# Design review: an antibody Fv against a bacterial DNA polymerase beta domain protein region

Target, a bacterial DNA polymerase beta domain protein region: MSVDLQSVLEILRAHESDLRRLGVAHAVVFGSVARGEVRAGGDIEVLIDLDEKRPVGIFEYARLKLYVNGLFNIPIEVVNRRTLRPLLEAGILHDTVHAF

Starting Fv, with heavy (HC) and light (LC) chains each numbered sequentially: VH: QVQLVQSGAEVKKPGASVKVSCKASGYTFTRYLMHWVRQAPGQGLEWIGYIDLDDGQTYYNQKFKNRVTMTRDTSTSTAYMELSRLRSEDTAVYYCARHVVAPPTLAFAMDIWGQGTTLTVSS VL: DIQMTQSPSSLSASVGDRVTITCKASQSLTYLDENDLNWYQQKPGKAPKLLIYAASNLQSGVPSRFSGSGSGTDFTLTISPVQAEDFATYYCQQFYSPQSTFGAGTKLELK

The predicted pose of the binder on its target:
Amino acid sequence: MSVDLQSVLEILRAHESDLRRLGVAHAVVFGSVARGEVRAGGDIEVLIDLDEKRPVGIFEYARLKLYVNGLFNIPIEVVNRRTLRPLLEAGILHDTVHAF
Amino acid sequence: QVQLVQSGAEVKKPGASVKVSCKASGYTFTRYLMHWVRQAPGQGLEWIGYIDLDDGQTYYNQKFKNRVTMTRDTSTSTAYMELSRLRSEDTAVYYCARHVVAPPTLAFAMDIWGQGTTLTVSS
Amino acid sequence: DIQMTQSPSSLSASVGDRVTITCKASQSLTYLDENDLNWYQQKPGKAPKLLIYAASNLQSGVPSRFSGSGSGTDFTLTISPVQAEDFATYYCQQFYSPQSTFGAGTKLELK
């Protein structure tokens, strides 16, 4: 099963209201999908910004990760921007596409 | 085929420790949480805790938090639960279970369960 | 901890009957407009099997004779009509709190 950038963006945008209810302020696609390197069996990589006005604890964050995981039929990695180390963040931000 | 296969039965004395394994197959191990639940003879189900198989973060039932450790080995797709300072009341069947949330719902559920590991603690 | 009270603790039924099992939570289980209440079936010597999640959603592969209803603190599992393979113990579970808890179980026996 292969997934391209447009398909990923459409799914994320279609679920924007639920993602915001779960505490997501922004969702950004990065990595190979964002670079247009679509292939079967590839991982989807999404960077999220959490709404600073809403507390999202460990339990709430687990629900968010599992929800996003259930939106796609291939592996997806959800990365919280606030936990990124500065060197990794710079590399990730080079090739990003905003869903919302 | 999605399945969870647990390690075999254990007999322990009070004060000892036990480590139960749960090997996953048929799905992407690190994309889910793993729960541990026990059932004493003739009793109901008791939740012990979970581990996030991606990052290793754990959340324990307060009753067990000083005696339980949950770990995982992503290279073998295996989750572990260790219970220390065993007592006779720890005699139970111990289950691992996969955690899901399926859109459009936001609810947690345990959809796939291991076969159970019987622990007997006796002096 | 959220306490889950199931009733009855046991009941007898014949094949073809309608059976209702209730589960009451010590506080509301509503989170983001959903009820974090699940139902499981367990047969002797076997692991539990998920039947219903989010109060009313039927798990894939579960027969439509099982249904769940309720909200907030009061929930019901209904089996109609009861079949021979349905004689088992049923548990409700809340996952609203990180400290998940189960009801004490309801044993459904052949009359």

All structures here were computed rather than measured, so every effect on binding is a prediction.

## 1. HC Asp52Pro/LC Tyr31Asp

With HC Asp52Pro/LC Tyr31Asp installed, the Fv was predicted to be an inferior binder to the starting design, which remained the template. HC Asp52 in CDR-H2 had formed a salt bridge with target Lys65, and LC Tyr31 in CDR-L1 had rested against target Arg63. The variant could not be placed reliably on the target. Proline cannot form that salt bridge and aspartate lacks tyrosine's broad ring, so either replacement may have contributed.

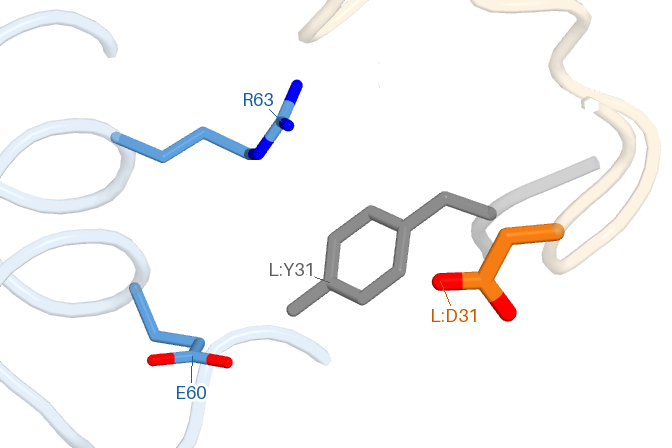
LC Tyr31Asp overlaid on the template complex near target Glu60 and Arg63, with the old side chain gray, the new one orange and target residues blue. Dashes in these pictures mark polar contacts in a single prediction; the text counts only contacts that most of the models share.

## 2. HC Leu106Phe

HC Leu106Phe came out as a likely tighter binder than the template in the prediction. This CDR-H3 leucine had touched target Leu22 and Tyr67 while its backbone hydrogen-bonded to target Arg63. Phenylalanine preserved those contacts and also reached target Asp18, suggesting that the larger, flat ring covered this patch more fully. The variant became the template.

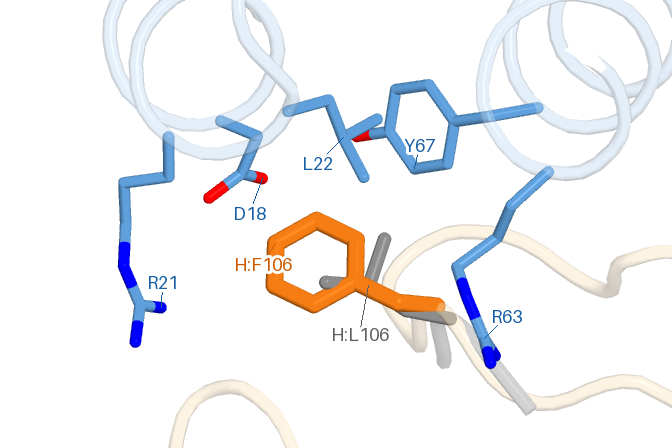
HC Leu106Phe with target Asp18, Arg21, Leu22, Arg63 and Tyr67.

## 3. HC Thr105Ile/HC Ala107Arg

Set against the template, the HC Thr105Ile/HC Ala107Arg variant was predicted to bind far more weakly. In CDR-H3, HC Thr105 had only grazed target Tyr67, and HC Ala107 target Arg63. No dependable complex emerged to show what the new side chains did. A long, positive arginine beside target Arg63 could have caused crowding or repulsion, though the isoleucine's share was unknown. Neither replacement was kept.

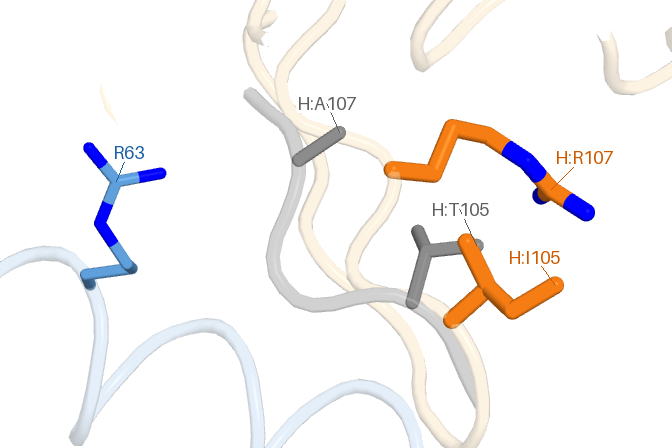
HC Thr105Ile/HC Ala107Arg overlaid on the template complex, with target Arg63.

## 4. HC Ala107Trp/LC Leu32Phe

For the HC Ala107Trp/LC Leu32Phe variant, the computed strength of binding shrank sharply. HC Ala107 had sat at the edge of target Arg63, while LC Leu32 in CDR-L1 had lain against target Arg21 and hydrogen-bonded to it through its own backbone. The new contacts were uncertain, but either aromatic ring might have been too bulky for its site. The template stood.

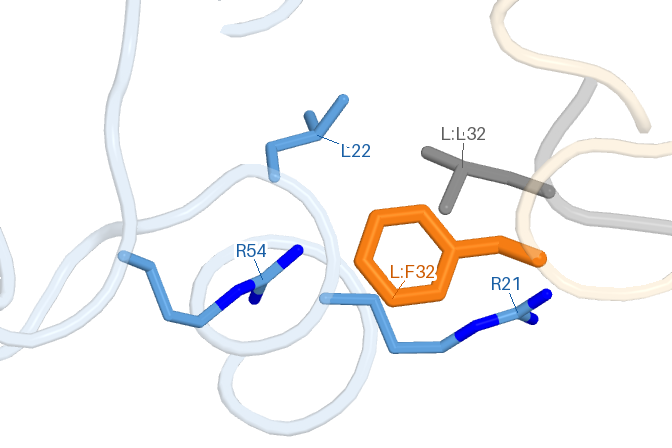
LC Leu32Phe with target Arg21, Leu22 and Arg54.

## 5. HC Ala107Val/LC Leu32Phe

Relative to the template, HC Ala107Val/LC Leu32Phe made the predicted interaction much weaker. Again the Fv found no convincing placement, leaving the contacts with target Arg63 and Arg21 unresolved. Using the much smaller valine in place of tryptophan did not rescue the pair. Perhaps even a small branched side chain was too much at HC 107, or the shared LC Phe32 was harmful, or both. The variant was dropped.

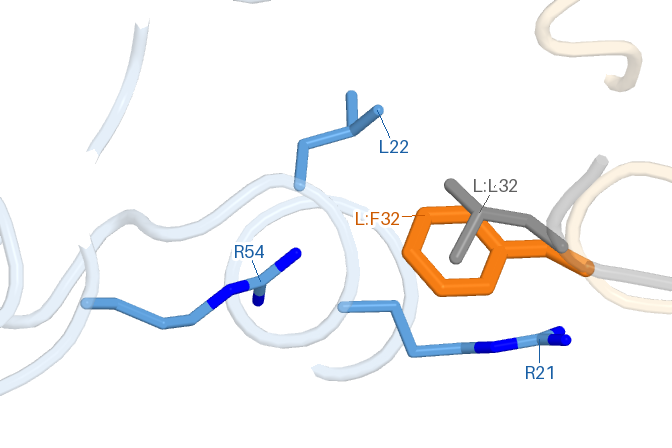
LC Leu32Phe beside target Arg21, Leu22 and Arg54.

## 6. HC Val101Leu/LC Leu32Gly

The model suggested that HC Val101Leu/LC Leu32Gly left affinity far lower than before. HC Val101 in CDR-H3 had nestled against Arg63, Leu66 and Tyr67 on a target helix. The variant gave no trustworthy bound structure. Glycine removed the LC side chain that had met target Arg21 and may have loosened CDR-L1, although this pair alone could not separate the two effects. The template was unchanged.

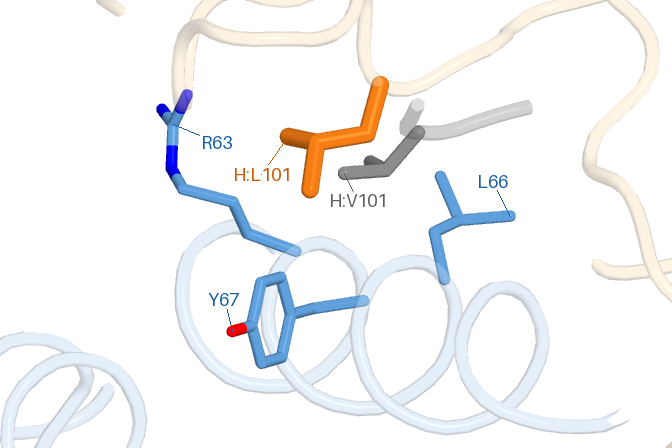
HC Val101Leu with target Arg63, Leu66 and Tyr67.

## 7. HC Phe106Leu/LC Asn35Asp

With HC Phe106Leu/LC Asn35Asp installed, the Fv was expected to be a poorer binder than the template. The restored leucine held on to target Leu22, Tyr67 and Arg63 but no longer reached target Asp18. LC 35 made no consistent target contact as either asparagine or aspartate. The result agreed with variant 2 in favoring phenylalanine, though an indirect effect of the added charge remained possible. Neither replacement went forward.

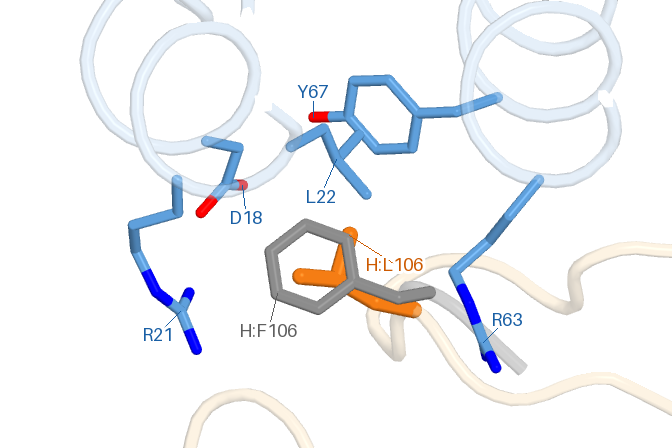
HC Phe106Leu with target Asp18, Arg21, Leu22, Arg63 and Tyr67.

## 8. HC Val101Leu

HC Val101Leu alone was predicted to bind about on par with the template. Leucine met target Arg63, Leu66 and Tyr67, as valine had. Elsewhere, HC His99 and LC Phe95 gained contact with target Phe59, while HC Pro103 lost target Tyr67, Gly70 and Leu71, changes that may have offset each other. This tolerance pointed to LC Leu32Gly as the likelier cause of the loss in variant 6. The template kept valine.

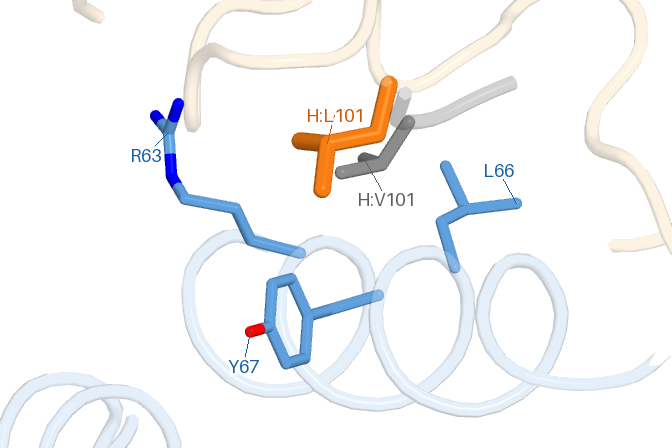
HC Val101Leu beside target Arg63, Leu66 and Tyr67.

## 9. HC Leu33Phe/HC Pro103Arg

Compared with the template, the HC Leu33Phe/HC Pro103Arg variant bound more tightly in the model. In CDR-H1, HC Phe33 retained leucine's contact with target Leu66 and added target Ala62, one helical turn away. In CDR-H3, HC Arg103 still lay along target Tyr67 and Leu71, but hydrogen-bonded to the backbone of target Gly70, which proline had merely touched.

Further off, HC Arg31 gained a hydrogen bond to the backbone of target Phe72, LC Tyr31 reached target Glu60, and the LC Tyr96 backbone bonded to target Arg63. Wider nonpolar coverage and a new hydrogen-bond donor were both plausible benefits, and neither was isolated. Both replacements entered the template.

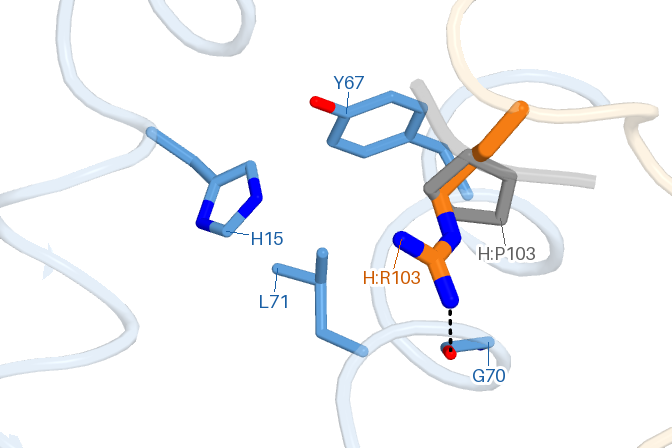
HC Pro103Arg with target His15, Tyr67, Gly70 and Leu71.

## 10. HC Arg31Gly/LC Ser97Tyr

For the HC Arg31Gly/LC Ser97Tyr variant, predicted binding strength held roughly steady. HC Arg31 in CDR-H1 had hydrogen-bonded to the target backbone at Asn69, Phe72 and Ile74 and leaned on target Asn69 and Asn73. Glycine preserved only the bond from its own backbone to target Asn69. In CDR-L3, LC Tyr97 touched target Phe59 as serine had, and LC Gln99 joined it, while LC Leu32 lost target Leu22. Either the arginine side chain was worth little or the gains around target Phe59 compensated. The template was retained.

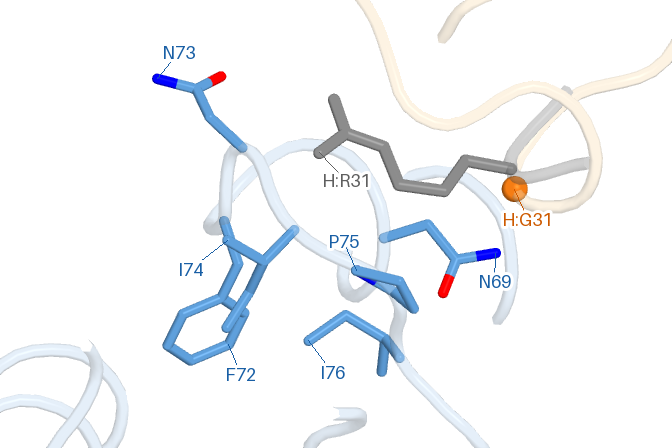
HC Arg31Gly with target Asn69 and Phe72 through Ile76.

## 11. HC Arg103Asp/LC Tyr31Thr

Relative to the template, HC Arg103Asp/LC Tyr31Thr made the computed interaction far weaker, and the binding geometry was unresolved. An aspartate side chain cannot donate arginine's hydrogen bond to target Gly70 and offers less surface to target Tyr67 and Leu71. Threonine probably could not span target Glu60 and Arg63 as tyrosine had. Either loss could have mattered, and the pair was discarded.

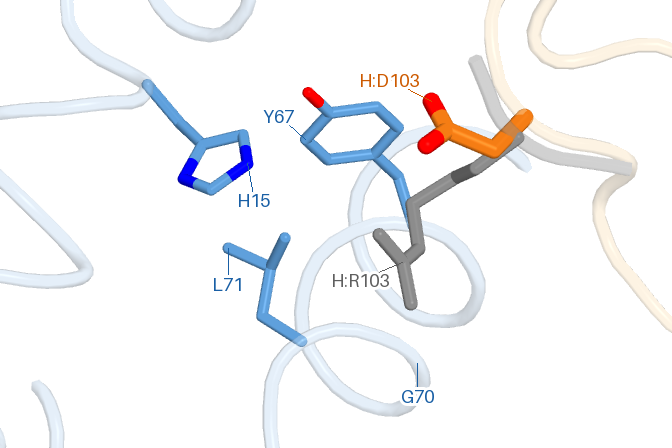
HC Arg103Asp overlaid on the template complex, with target His15, Tyr67, Gly70 and Leu71.

## 12. HC Arg103Gly/LC Asp36Arg

The model suggested that HC Arg103Gly/LC Asp36Arg left affinity far below the template's. Glycine removed the side chain that had engaged target Tyr67, Gly70 and Leu71. LC Asp36 in CDR-L1 had formed a salt bridge with target Arg63, so reversing its charge plausibly turned attraction into repulsion. There was no credible complex in which to check either explanation, and the template stood.

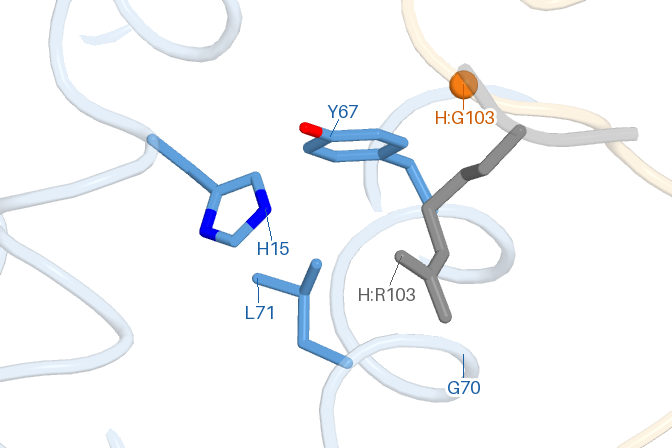
HC Arg103Gly with target His15, Tyr67, Gly70 and Leu71.

## 13. LC Tyr31Ser

With LC Tyr31Ser installed, the Fv was predicted to be an inferior binder to the template. Tyrosine had covered target Glu60 and Arg63, whereas serine made no lasting contact. Target Arg63 also lost its salt bridge with LC Asp36 and its hydrogen bond with the LC Tyr96 backbone. LC Leu32 parted from target Leu22, although LC Phe95 picked up target Phe59. The ring therefore appeared to support neighboring contacts as well as its own, and it stayed in the template.

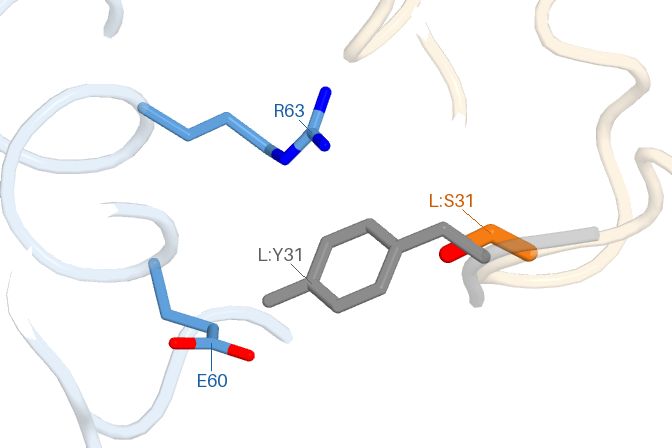
LC Tyr31Ser with target Glu60 and Arg63.

## 14. HC Arg31Ser/HC Ala107Tyr

HC Arg31Ser/HC Ala107Tyr was computed to be a much looser binder than the template, with no clear bound arrangement. Serine was probably too short for arginine's bonds to the target backbone at Asn69, Phe72 and Ile74, but variant 10 had tolerated glycine there alongside another replacement. Suspicion thus fell more on the bulky tyrosine, placed where alanine had just brushed target Arg63. Neither replacement was adopted.

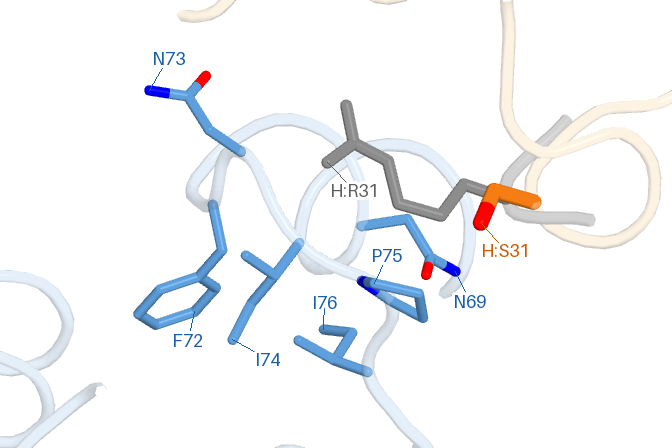
HC Arg31Ser with target Asn69 and Phe72 through Ile76.

## 15. HC Thr30Arg/HC Arg31Asn

Set against the template, the HC Thr30Arg/HC Arg31Asn variant was predicted to bind far more tightly. HC Thr30 had lacked a stable target contact, while arginine there formed a salt bridge with target Asp43 and lay against target Pro75. HC Asn31 still touched target Asn69 and bonded to it through its own backbone. Its hydrogen bonds to the target backbone went to Ile74 and Ile76, where arginine's had gone to Asn69, Phe72 and Ile74, and the contact with target Asn73 lapsed. HC Thr28 gained a bond to the backbone of target Asn73 and contact with target Ile74.

The pair seemed to divide the work, with a long cation reaching the acidic residue and a short amide matching the exposed backbone. Their separate contributions were unknown, and both entered the template.

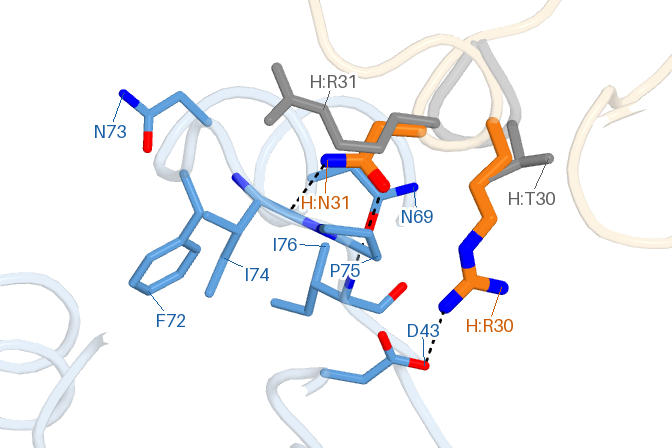
HC Thr30Arg/HC Arg31Asn with target Asp43, Asn69 and Phe72 through Ile76.

## 16. HC Arg103Ile/HC Phe106Trp

For the HC Arg103Ile/HC Phe106Trp variant, predicted binding strength fell steeply. Isoleucine touched target Tyr67, Gly70 and Leu71 but lacked arginine's hydrogen bond to the Gly70 backbone. Tryptophan retained target Asp18, Arg21 and Leu22 and the backbone bond to target Arg63, but now leaned on that arginine instead of target Tyr67. HC Arg30 also lost target Pro75. The missing bond and an oversized ring may both have hurt, though these modest contact changes did not fully explain so large a drop. The variant was set aside.

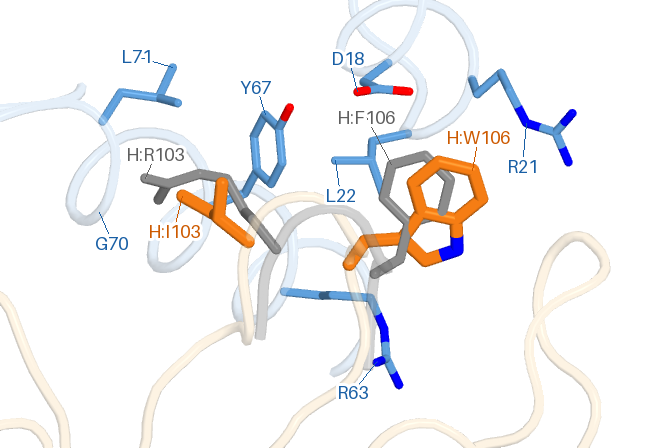
HC Arg103Ile/HC Phe106Trp with target Asp18, Arg21, Leu22, Arg63, Tyr67, Gory70 and Leu71.

## Final design and what the predictions favored

The best design was variant 15, predicted to bind far more tightly than the starting Fv. It carried HC Thr30Arg/HC Arg31Asn/HC Leu33Phe/HC Pro103Arg/HC Leu106Phe, with the LC unchanged.

Final sequence: VH: QVQLVQSGAEVKKPGASVKVSCKASGYTFRNYFMHWVRQAPGQGLEWIGYIDLDDGQTYYNQKFKNRVTMTRDTSTSTAYMELSRLRSEDTAVYYCARHVVARPTFAFAMDIWGQGTTLTVSS VL: DIQMTQSPSSLSASVGDRVTITCKASQSLTYLDENDLNWYQQKPGKAPKLLIYAASNLQSGVPSRFSGSGSGTDFTLTISPVQAEDFATYYCQQFYSPQSTFGAGTKLELK

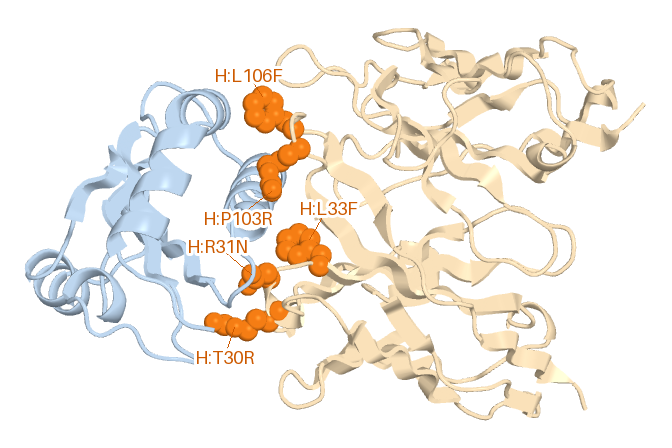
The whole final complex, with the target pale blue, the binder pale orange and side chains that differ from the start as orange spheres.

The predictions favored nonpolar coverage of the target helix at Ala62, Arg63, Leu66 and Tyr67, supplied by HC Phe33, Val101, Phe106 and Phe108, with LC Ser97 and Pro98 over target Phe59. Phenylalanine at HC 106, which also reached the target's Asp18 to Leu22 stretch, was the only gain shown by a single replacement. HC 101 accepted valine or leucine.

Around that core, they favored hydrogen-bond donors for the target backbone, namely HC Asn31 and HC Arg103, each introduced as part of a pair. Complementary charges completed the interface: HC Arg30 for target Asp43, HC Asp52 for target Lys65, LC Asp33 for target Arg21 and LC Asp36 for target Arg63. Tyrosine at LC 31 appeared to steady the contacts around target Arg63.

The predictions argued against shrinking LC Tyr31. On evidence from paired replacements only, they also disfavored enlarging HC Ala107, putting glycine or phenylalanine at LC 32, giving up HC Arg103, placing tryptophan at HC 106, and removing the acidic partners of target Lys65 and Arg63.